# Designing a nanobody against a Saprolegniaceae glutaredoxin

The target is glutaredoxin from Saprolegniaceae: MSVYQRIQREIDTHTVMLYIKGTREAPEAGFSSQVVAVFRTLDVDFGVANLLECAELRQAIKDFSNWPTIPQIFIRGKFLGGSDTLLEMYKSGELERILGLSP

The starting nanobody, numbered sequentially along its chain: QVQLVESGGGLVQAGGSLRLSCAASGSISSISNVGWYRQAPGKERELVAAIGLSGGSTYYADSVKGRFTISRDNAKNTVYLQMNSLKPEDTAVYYCAANNGYYGTKYWGQGTQVTVSS

Predicted starting complex, target first:
């Protein structure tokens, strides 16, 4: 199974899928931990792929999304953005609307 | 089926400006994330600028920061690359790419040539 097939399966099977440095339990400090904190605060289930485990996956996710930096967030199979985009949408309330958490 | 069409390339003197357009059409109602890439002869294709769905998240390669500006018009389903203060080393074929996430497929335009003469 190719790394791109892995990415596609992951984003199709999780409503929220995160490509970060570190694990769900121990995200790397900085941008990865900020992203995890947002979804923990919202009490939303999310998948995590730890890009420190696989250099091929780390490069592949960048090619897949046309986005050169980590972390990367996918919601309902679509690339949302990186940490800056996520934080902006969280502050505006748009993230909660996309996730169906507010009218 | 998504089609991406680049336009706006051409020949320009160093110090000049060009504006590239990437128009998306086909069965897709919007593009979520678009990257502009370039490829000079004998070199690998490199990402120059990218813009996210909101239009507020942008990325620029160090070689173009302060000179290039990426923007989008969602009503027209089009992404633009304003290239100012052009240098001969900016000479390349410029491609736009989008991944709309359905099957891991990345869509590429056919490219538009930008040539900067000294």
């Amino acid at each position: 199974m190719s790394v791109y097939q892995r990415i596609q399966r992951e984003i199709d099977t999780h409503t929220v899928m995160l490509y970060i440095k570190g694990t769900r339990e121990a995200p790397e400090a900085g941008f990865s931990s900020q992203v995890v904190a947002v979804f923990r605060t919202l009490d939303v289930d999310f998948g995590v792929a730890n890009l420190l485990e696989c250099a091929e996956l780390r490069q592949a996710i960048k090619d897949f999304s046309n986005w050169p930096t980590i972390p990367q967030i996918f919601i309902r199979g679509k690339f949302l953005g990186g940490s800056d985009t996520l934080l902006e949408m969280y502050k505006s309330g748009e993230l909660e609307r996309i996730l169906g958490l507010s009218p | 089926q998504v089609q991406l069409v680049e336009s706006g390339g051409g020949l320009v003197q160093a110090g000049g400006s060009l504006r590239l357009s990437c128009a998306a059409s086909g069965s897709i109602s919007s593009i979520s994330n678009v990257g502009w890439y370039r490829q000079a002869p004998g070199k690998e294709r490199e990402l120059v600028a990218a813009i996210g769905l909101s239009g507020g998240s942008t990325y620029y390669a160090d070689s173009v920061k302060g000179r290039f500006t990426i923007s989008r018009d969602n009503a027209k389903n089009t992404v633009y690359l304003q290239m100012n203060s052009l240098k001969p080393e900016d000479t390349a074929v410029y491609y736009c790419a989008a991944n709309n996430g359905y099957y891991g497929t990345k869509y590429w335009g056919q490219g538009t040539q930008v040539t900067v003469s000294s």

All structures and binding outcomes here are computed predictions, not measurements.

## The binder's loops around target N66 and W67

Is the N33→V + Y103→M variant a predicted upgrade or downgrade on the starting design? An upgrade. The start has no convincing modelled position on the target, whereas this variant settles into one. V33, in the binder's CDR1 loop, packs against target N66, W67 and F79. M103, in CDR3, lies against Y4, Q5 and Q8 of a target helix and hydrogen-bonds to Q8 through its backbone.

Nonpolar valine plausibly suits the aromatic rings better than asparagine does, and flexible methionine can follow a helix surface, though the changes share the credit. Both are kept, and this variant becomes the incumbent, the best design so far.

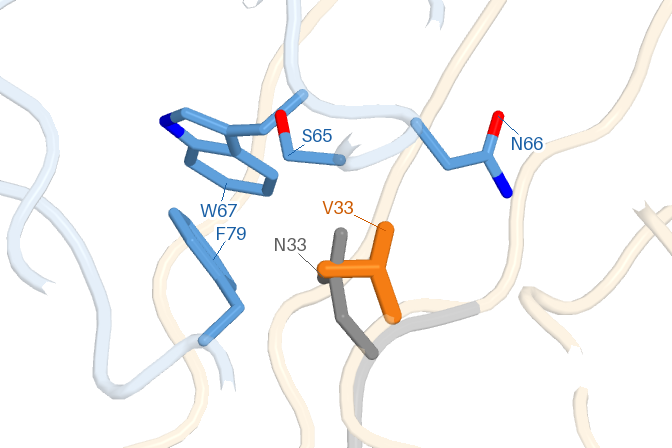
N33→V beside target S65, N66, W67 and F79, with the old side chain gray, the new one orange and target residues blue. Here and below, any dashes link polar atoms that lie close in one sampled model; the text goes by what most predictions agree on, which may be fewer bonds.

Is the S57→V variant predicted to be worse at binding than the incumbent? Yes, it is worse. In CDR2, S57 rests against target W67 and hydrogen-bonds to target T85. Valine touches both but has no hydroxyl for the bond, and binder N99 also loses its hydrogen bond to the backbone of target S65. The branched side chain may be too bulky here, and the change is dropped.

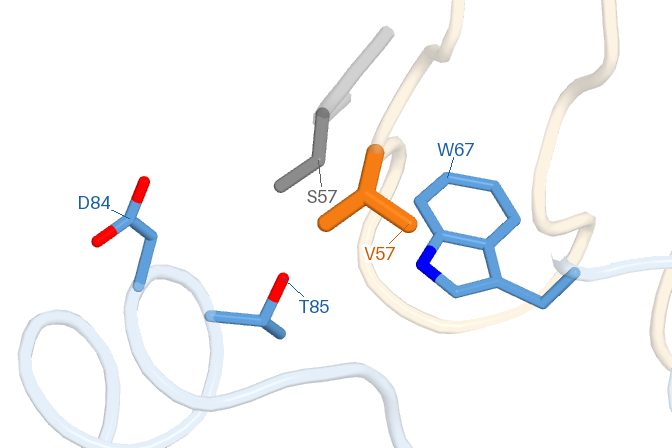
S57→V near target W67, D84 and T85.

Does the G52→K + A97→K variant bind less well than the incumbent in the model? Yes, less well. G52, in CDR2, only grazes target W67, and lysine reaches on to target F79, G81 and T85 without packing firmly. In CDR3, K97 keeps alanine's backbone hydrogen bond to target N66 and adds packing there, while binder V33 gains a backbone bond to the same residue.

However, binder M103 leaves target Y4, and binder K106 loses its contacts with target D63 and N66. The long, charged side chains may displace their neighbours, but neither can be blamed individually. Neither is kept.

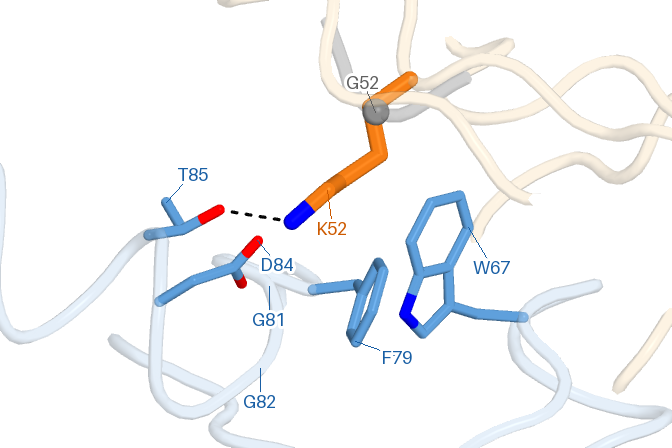
G52→K near target W67, F79, G81 and T85.

## CDR3 and CDR1 facing target Q8, F64 and F79

For predicted binding, is the N99→D + Y102→K variant an upgrade or a downgrade? A large downgrade, with no reliable pose. In the incumbent's CDR3, N99 hydrogen-bonds to the backbone of target F64 and S65, and Y102 packs against target Q8. Aspartate has asparagine's shape but cannot donate a hydrogen bond to a backbone carbonyl, while lysine replaces a flat ring with a flexible, charged chain. Either could explain the result, and both are discarded.

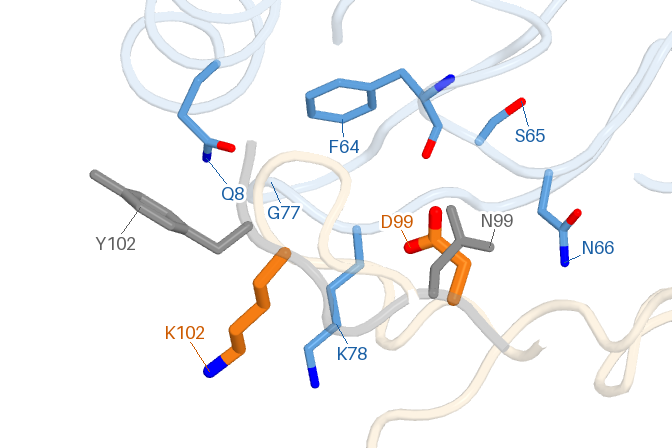
N99→D + Y102→K laid onto the incumbent's pose, near target Q8, F64, S65 and N66.

Is the G101→F variant expected to be worse at binding than the incumbent? Yes, far worse, and the model can no longer place it with confidence. G101, in CDR3, only brushes target Q8. Light contact need not mean spare room: a phenyl ring may not fit, or the loop may need a backbone shape that only glycine adopts easily. Glycine stays.

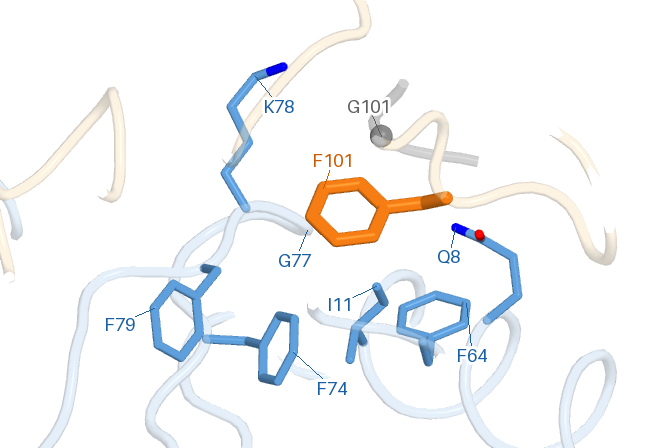
G101→F near target Q8, I11, F64 and F79.

Is the S32→V + G35→L variant predicted to bind less well than the incumbent? Yes, much less well, again without a dependable pose. These CDR1 positions flank V33, with S32 skimming target F79 and G35 skimming target N66. Enlarging them may crowd the interface or disturb the nanobody's own packing, although the contacts cannot say which change matters. The incumbent stands.

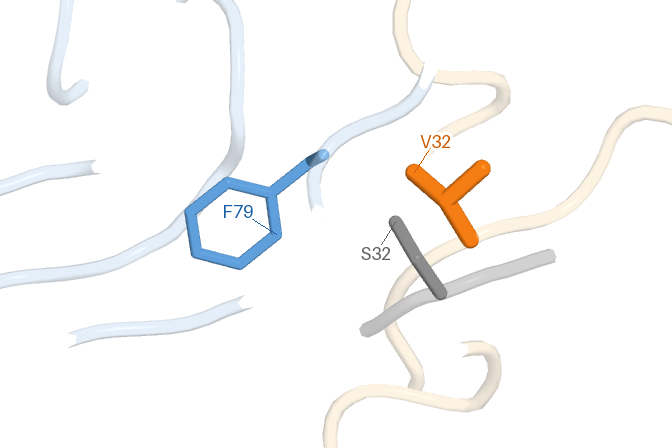
S32→V beside target F79.

## CDR2 beside target L80 and T85

Does the model make the S57→G variant an upgrade or a downgrade? An upgrade. Glycine gives up serine's packing on target W67 and its hydrogen bond to target T85, and barely reaches either residue. Elsewhere, the backbone of binder S29 gains a hydrogen bond to target K78.

The predicted order at this position is now glycine, then serine, then valine. This suggests that a small size or a flexible backbone matters more than the local hydrogen bond. G57 joins the incumbent.

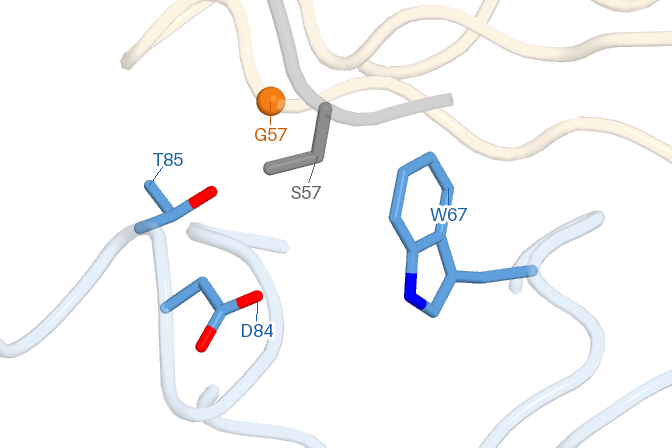
S57→G near target W67, D84 and T85.

Is the G55→S variant worse than the incumbent in computed binding? Yes, it is worse. G55, in CDR2, sits lightly against target L80, T85 and M89. Serine packs on L80 and hydrogen-bonds to its backbone, but the binder's CDR1 loses the bond from S29 to target K78, the packing of S32 on target F79 and that of V33 on target W67. The local gain seems to shift the binder at a greater cost elsewhere, so G55 is retained.

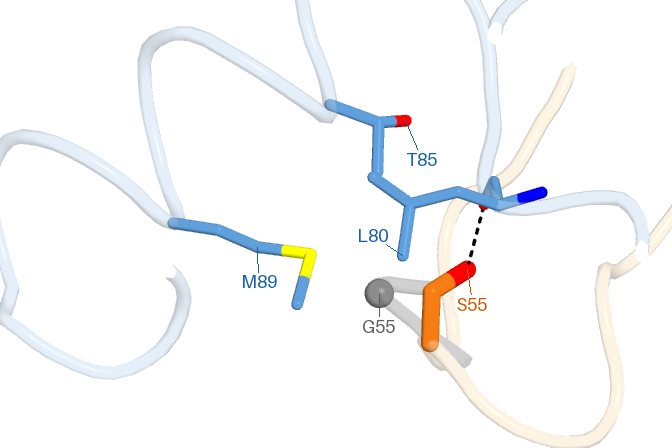
G55→S near target L80, T85 and M89.

Does the G55→S + M103→Y variant bind less well than the incumbent, as modelled? Yes, far less well. S55 again bonds to the backbone of target L80, while binder S32, V33 and S54 lose their packing on target F79, W67 and L80, respectively. Y103 keeps methionine's contacts with target Q5 and Q8 but not with Y4.

Because the drop exceeds that for G55→S alone, tyrosine probably adds a penalty, perhaps because its rigid ring follows the helix poorly. Both changes are rejected.

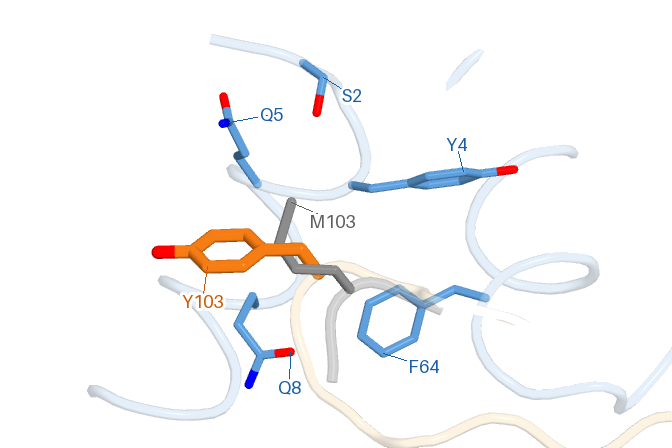
M103→Y against target Y4, Q5 and Q8.

Is the G52→A + S54→L variant an upgrade or a downgrade in predicted binding? An upgrade. Where G52 scarcely meets target W67, alanine's methyl group packs against both W67 and F79. Also in CDR2, L54 lies on target L80 as serine did, but offers a larger nonpolar surface. Binder V33 loses its packing on target W67.

Better coverage of this hydrophobic patch is a reasonable explanation, though neither change is tested alone. Both are carried forward.

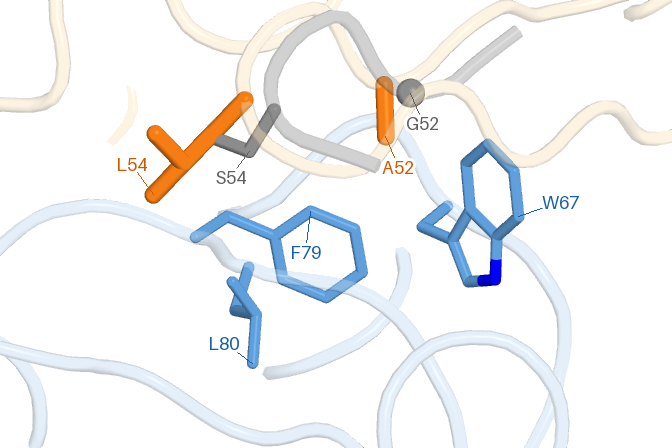
G52→A + S54→L beside target W67, F79 and L80.

## The target's F64–T69 segment and its neighbours

Is the K106→T variant predicted to be worse at binding than the incumbent? No, it is far better. In CDR3, K106 packs on target N66, whereas threonine hydrogen-bonds to it. Binder V33 regains its packing on target W67 and binder N99 settles against target S65, although binder Y37 loses its hydrogen bond and packing with N66.

A short, neutral side chain with a hydroxyl appears to suit the asparagine's amide and may let the surrounding loops sit better. T106 enters the incumbent.

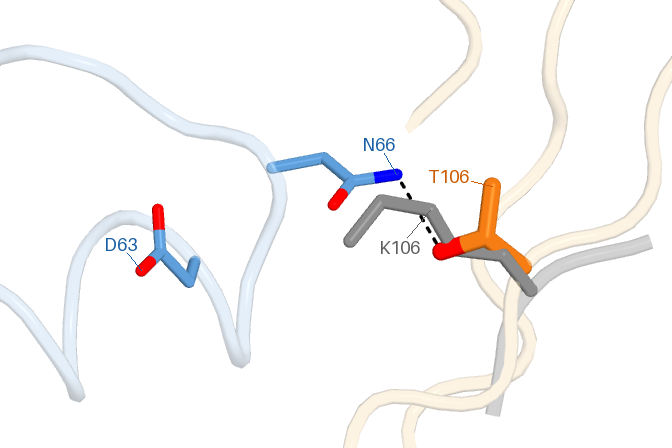
K106→T near target D63 and N66.

Is the G57→S + M103→Y variant expected to bind less well than the incumbent? Yes, much less well. S57 recovers its packing on target W67 and its bond to target T85, while Y103 again holds target Q5 and Q8 but misses Y4. The backbone-to-backbone hydrogen bond between binder G55 and target L80 disappears, as does the packing of binder Y59 on target T69 and of binder Y102 on target Q8.

The two effects cannot be separated here, but the result agrees with the earlier signs favoring G57 and M103, which both stay.

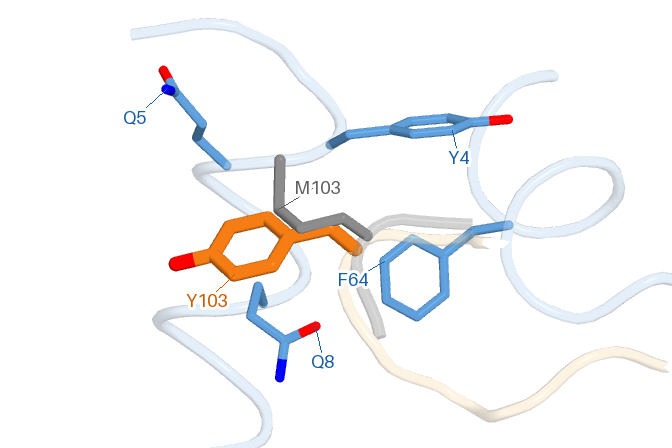
M103→Y near target Y4, Q5, Q8 and F64.

For modelled binding, is the S29→G + N99→S variant an upgrade or a downgrade? A downgrade. S29, in CDR1, now only grazes target K78, and glycine makes no lasting contact with the target. S99 preserves asparagine's hydrogen bond to the backbone of target F64 and its packing on N66, but no longer packs on S65. That lost contact or a looser CDR1 could be responsible, and neither change is adopted.

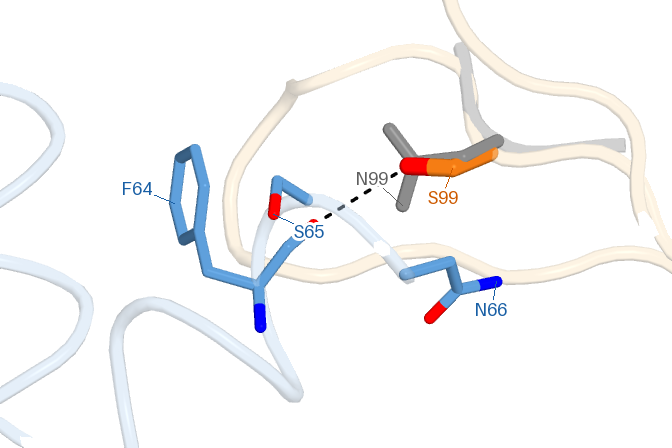
N99→S beside target F64, S65 and N66.

Is the T106→Q variant worse than the incumbent in predicted binding? Yes, it is worse. Glutamine hydrogen-bonds to target N66 as threonine does and also packs against it, so the contacts do not explain the decline. Since threonine outperforms both lysine and glutamine, the position may prefer a compact side chain with little freedom to lose on binding. T106 remains.

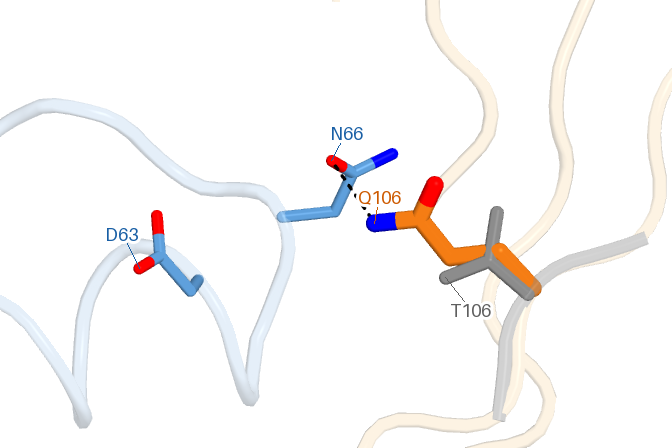
T106→Q near target D63 and N66.

Does the model have the A50→D variant binding less well than the incumbent? Yes, far less well, with no trustworthy pose. A50, in CDR2, packs its methyl group against target W67. Aspartate would press a larger, negatively charged group against that ring, probably at the cost of shedding water with no partner to compensate. Alanine is kept.

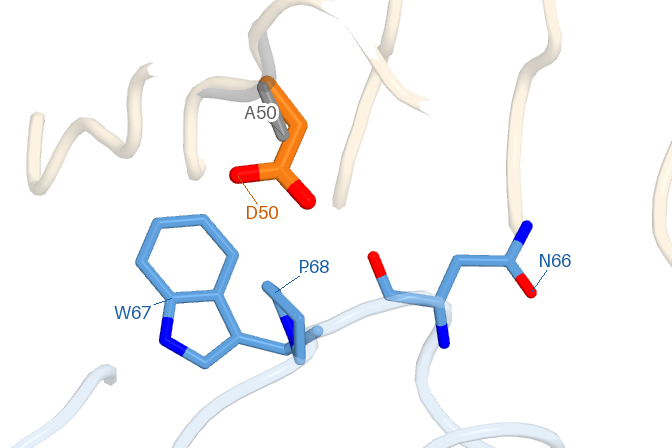
A50→D laid onto the incumbent's pose, near target N66, W67 and P68.

Is the A52→M + N99→Y variant a predicted upgrade or downgrade? A large downgrade, and no clear pose emerges. Binder A52 fits against target W67 and F79, while binder N99 bonds to the backbone of target F64 and packs on S65 and N66. Methionine may overfill the first site, and tyrosine puts a bulky ring in place of the amide at the second. Either could be enough, and the incumbent is unchanged.

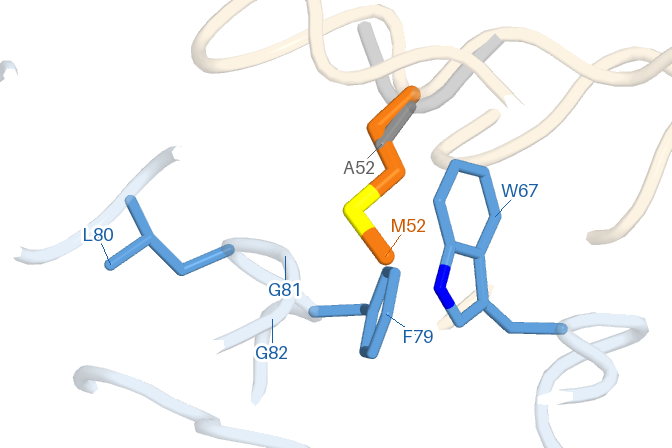
A52→M laid onto the incumbent's pose, near target W67, F79, L80 and G81.

## What this target wants

The best design overall carries N33→V + G52→A + S54→L + S57→G + Y103→M + K106→T. It has a confidently modelled interface and is predicted to bind far better than the start.

Its sequence is: QVQLVESGGGLVQAGGSLRLSCAASGSISSISVVGWYRQAPGKERELVAAIALLGGGTYYADSVKGRFTISRDNAKNTVYLQMNSLKPEDTAVYYCAANNGYMGTTYWGQGTQVTVSS

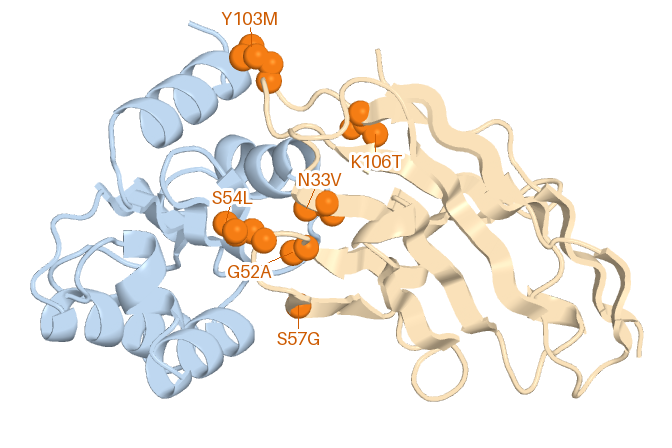
The whole final complex, with the target pale blue, the binder pale orange and the side chains that differ from the start shown as orange spheres.

The predictions favor small nonpolar side chains around target W67 and F79, supplied by binder V33, A50 and A52, with L54 against target L80. Binder Y59 covers target W67, P68 and T69, and framework residue L47 meets P68, though neither is varied here. Glycine is favored at binder 55, whose backbone bonds to that of target L80, and at 57.

Along target F64 to N66, the predictions favor compact, neutral hydrogen-bonding residues, namely binder N99 and T106. On the helix bearing target Y4, Q5 and Q8, they favor flexible M103, with Y102 against Q8 and glycine retained at binder 101.

They argue against a negative charge at binder 50, long side chains at 106 and replacing the glycines at 55, 57 and 101. Less certainly, because these changes come in pairs, they disfavor added bulk at 32, 35, 52, 97 and 99, charge at 99 and 102, and tyrosine at 103. An extra local contact is not enough to improve predicted binding, especially when it costs contacts in another loop.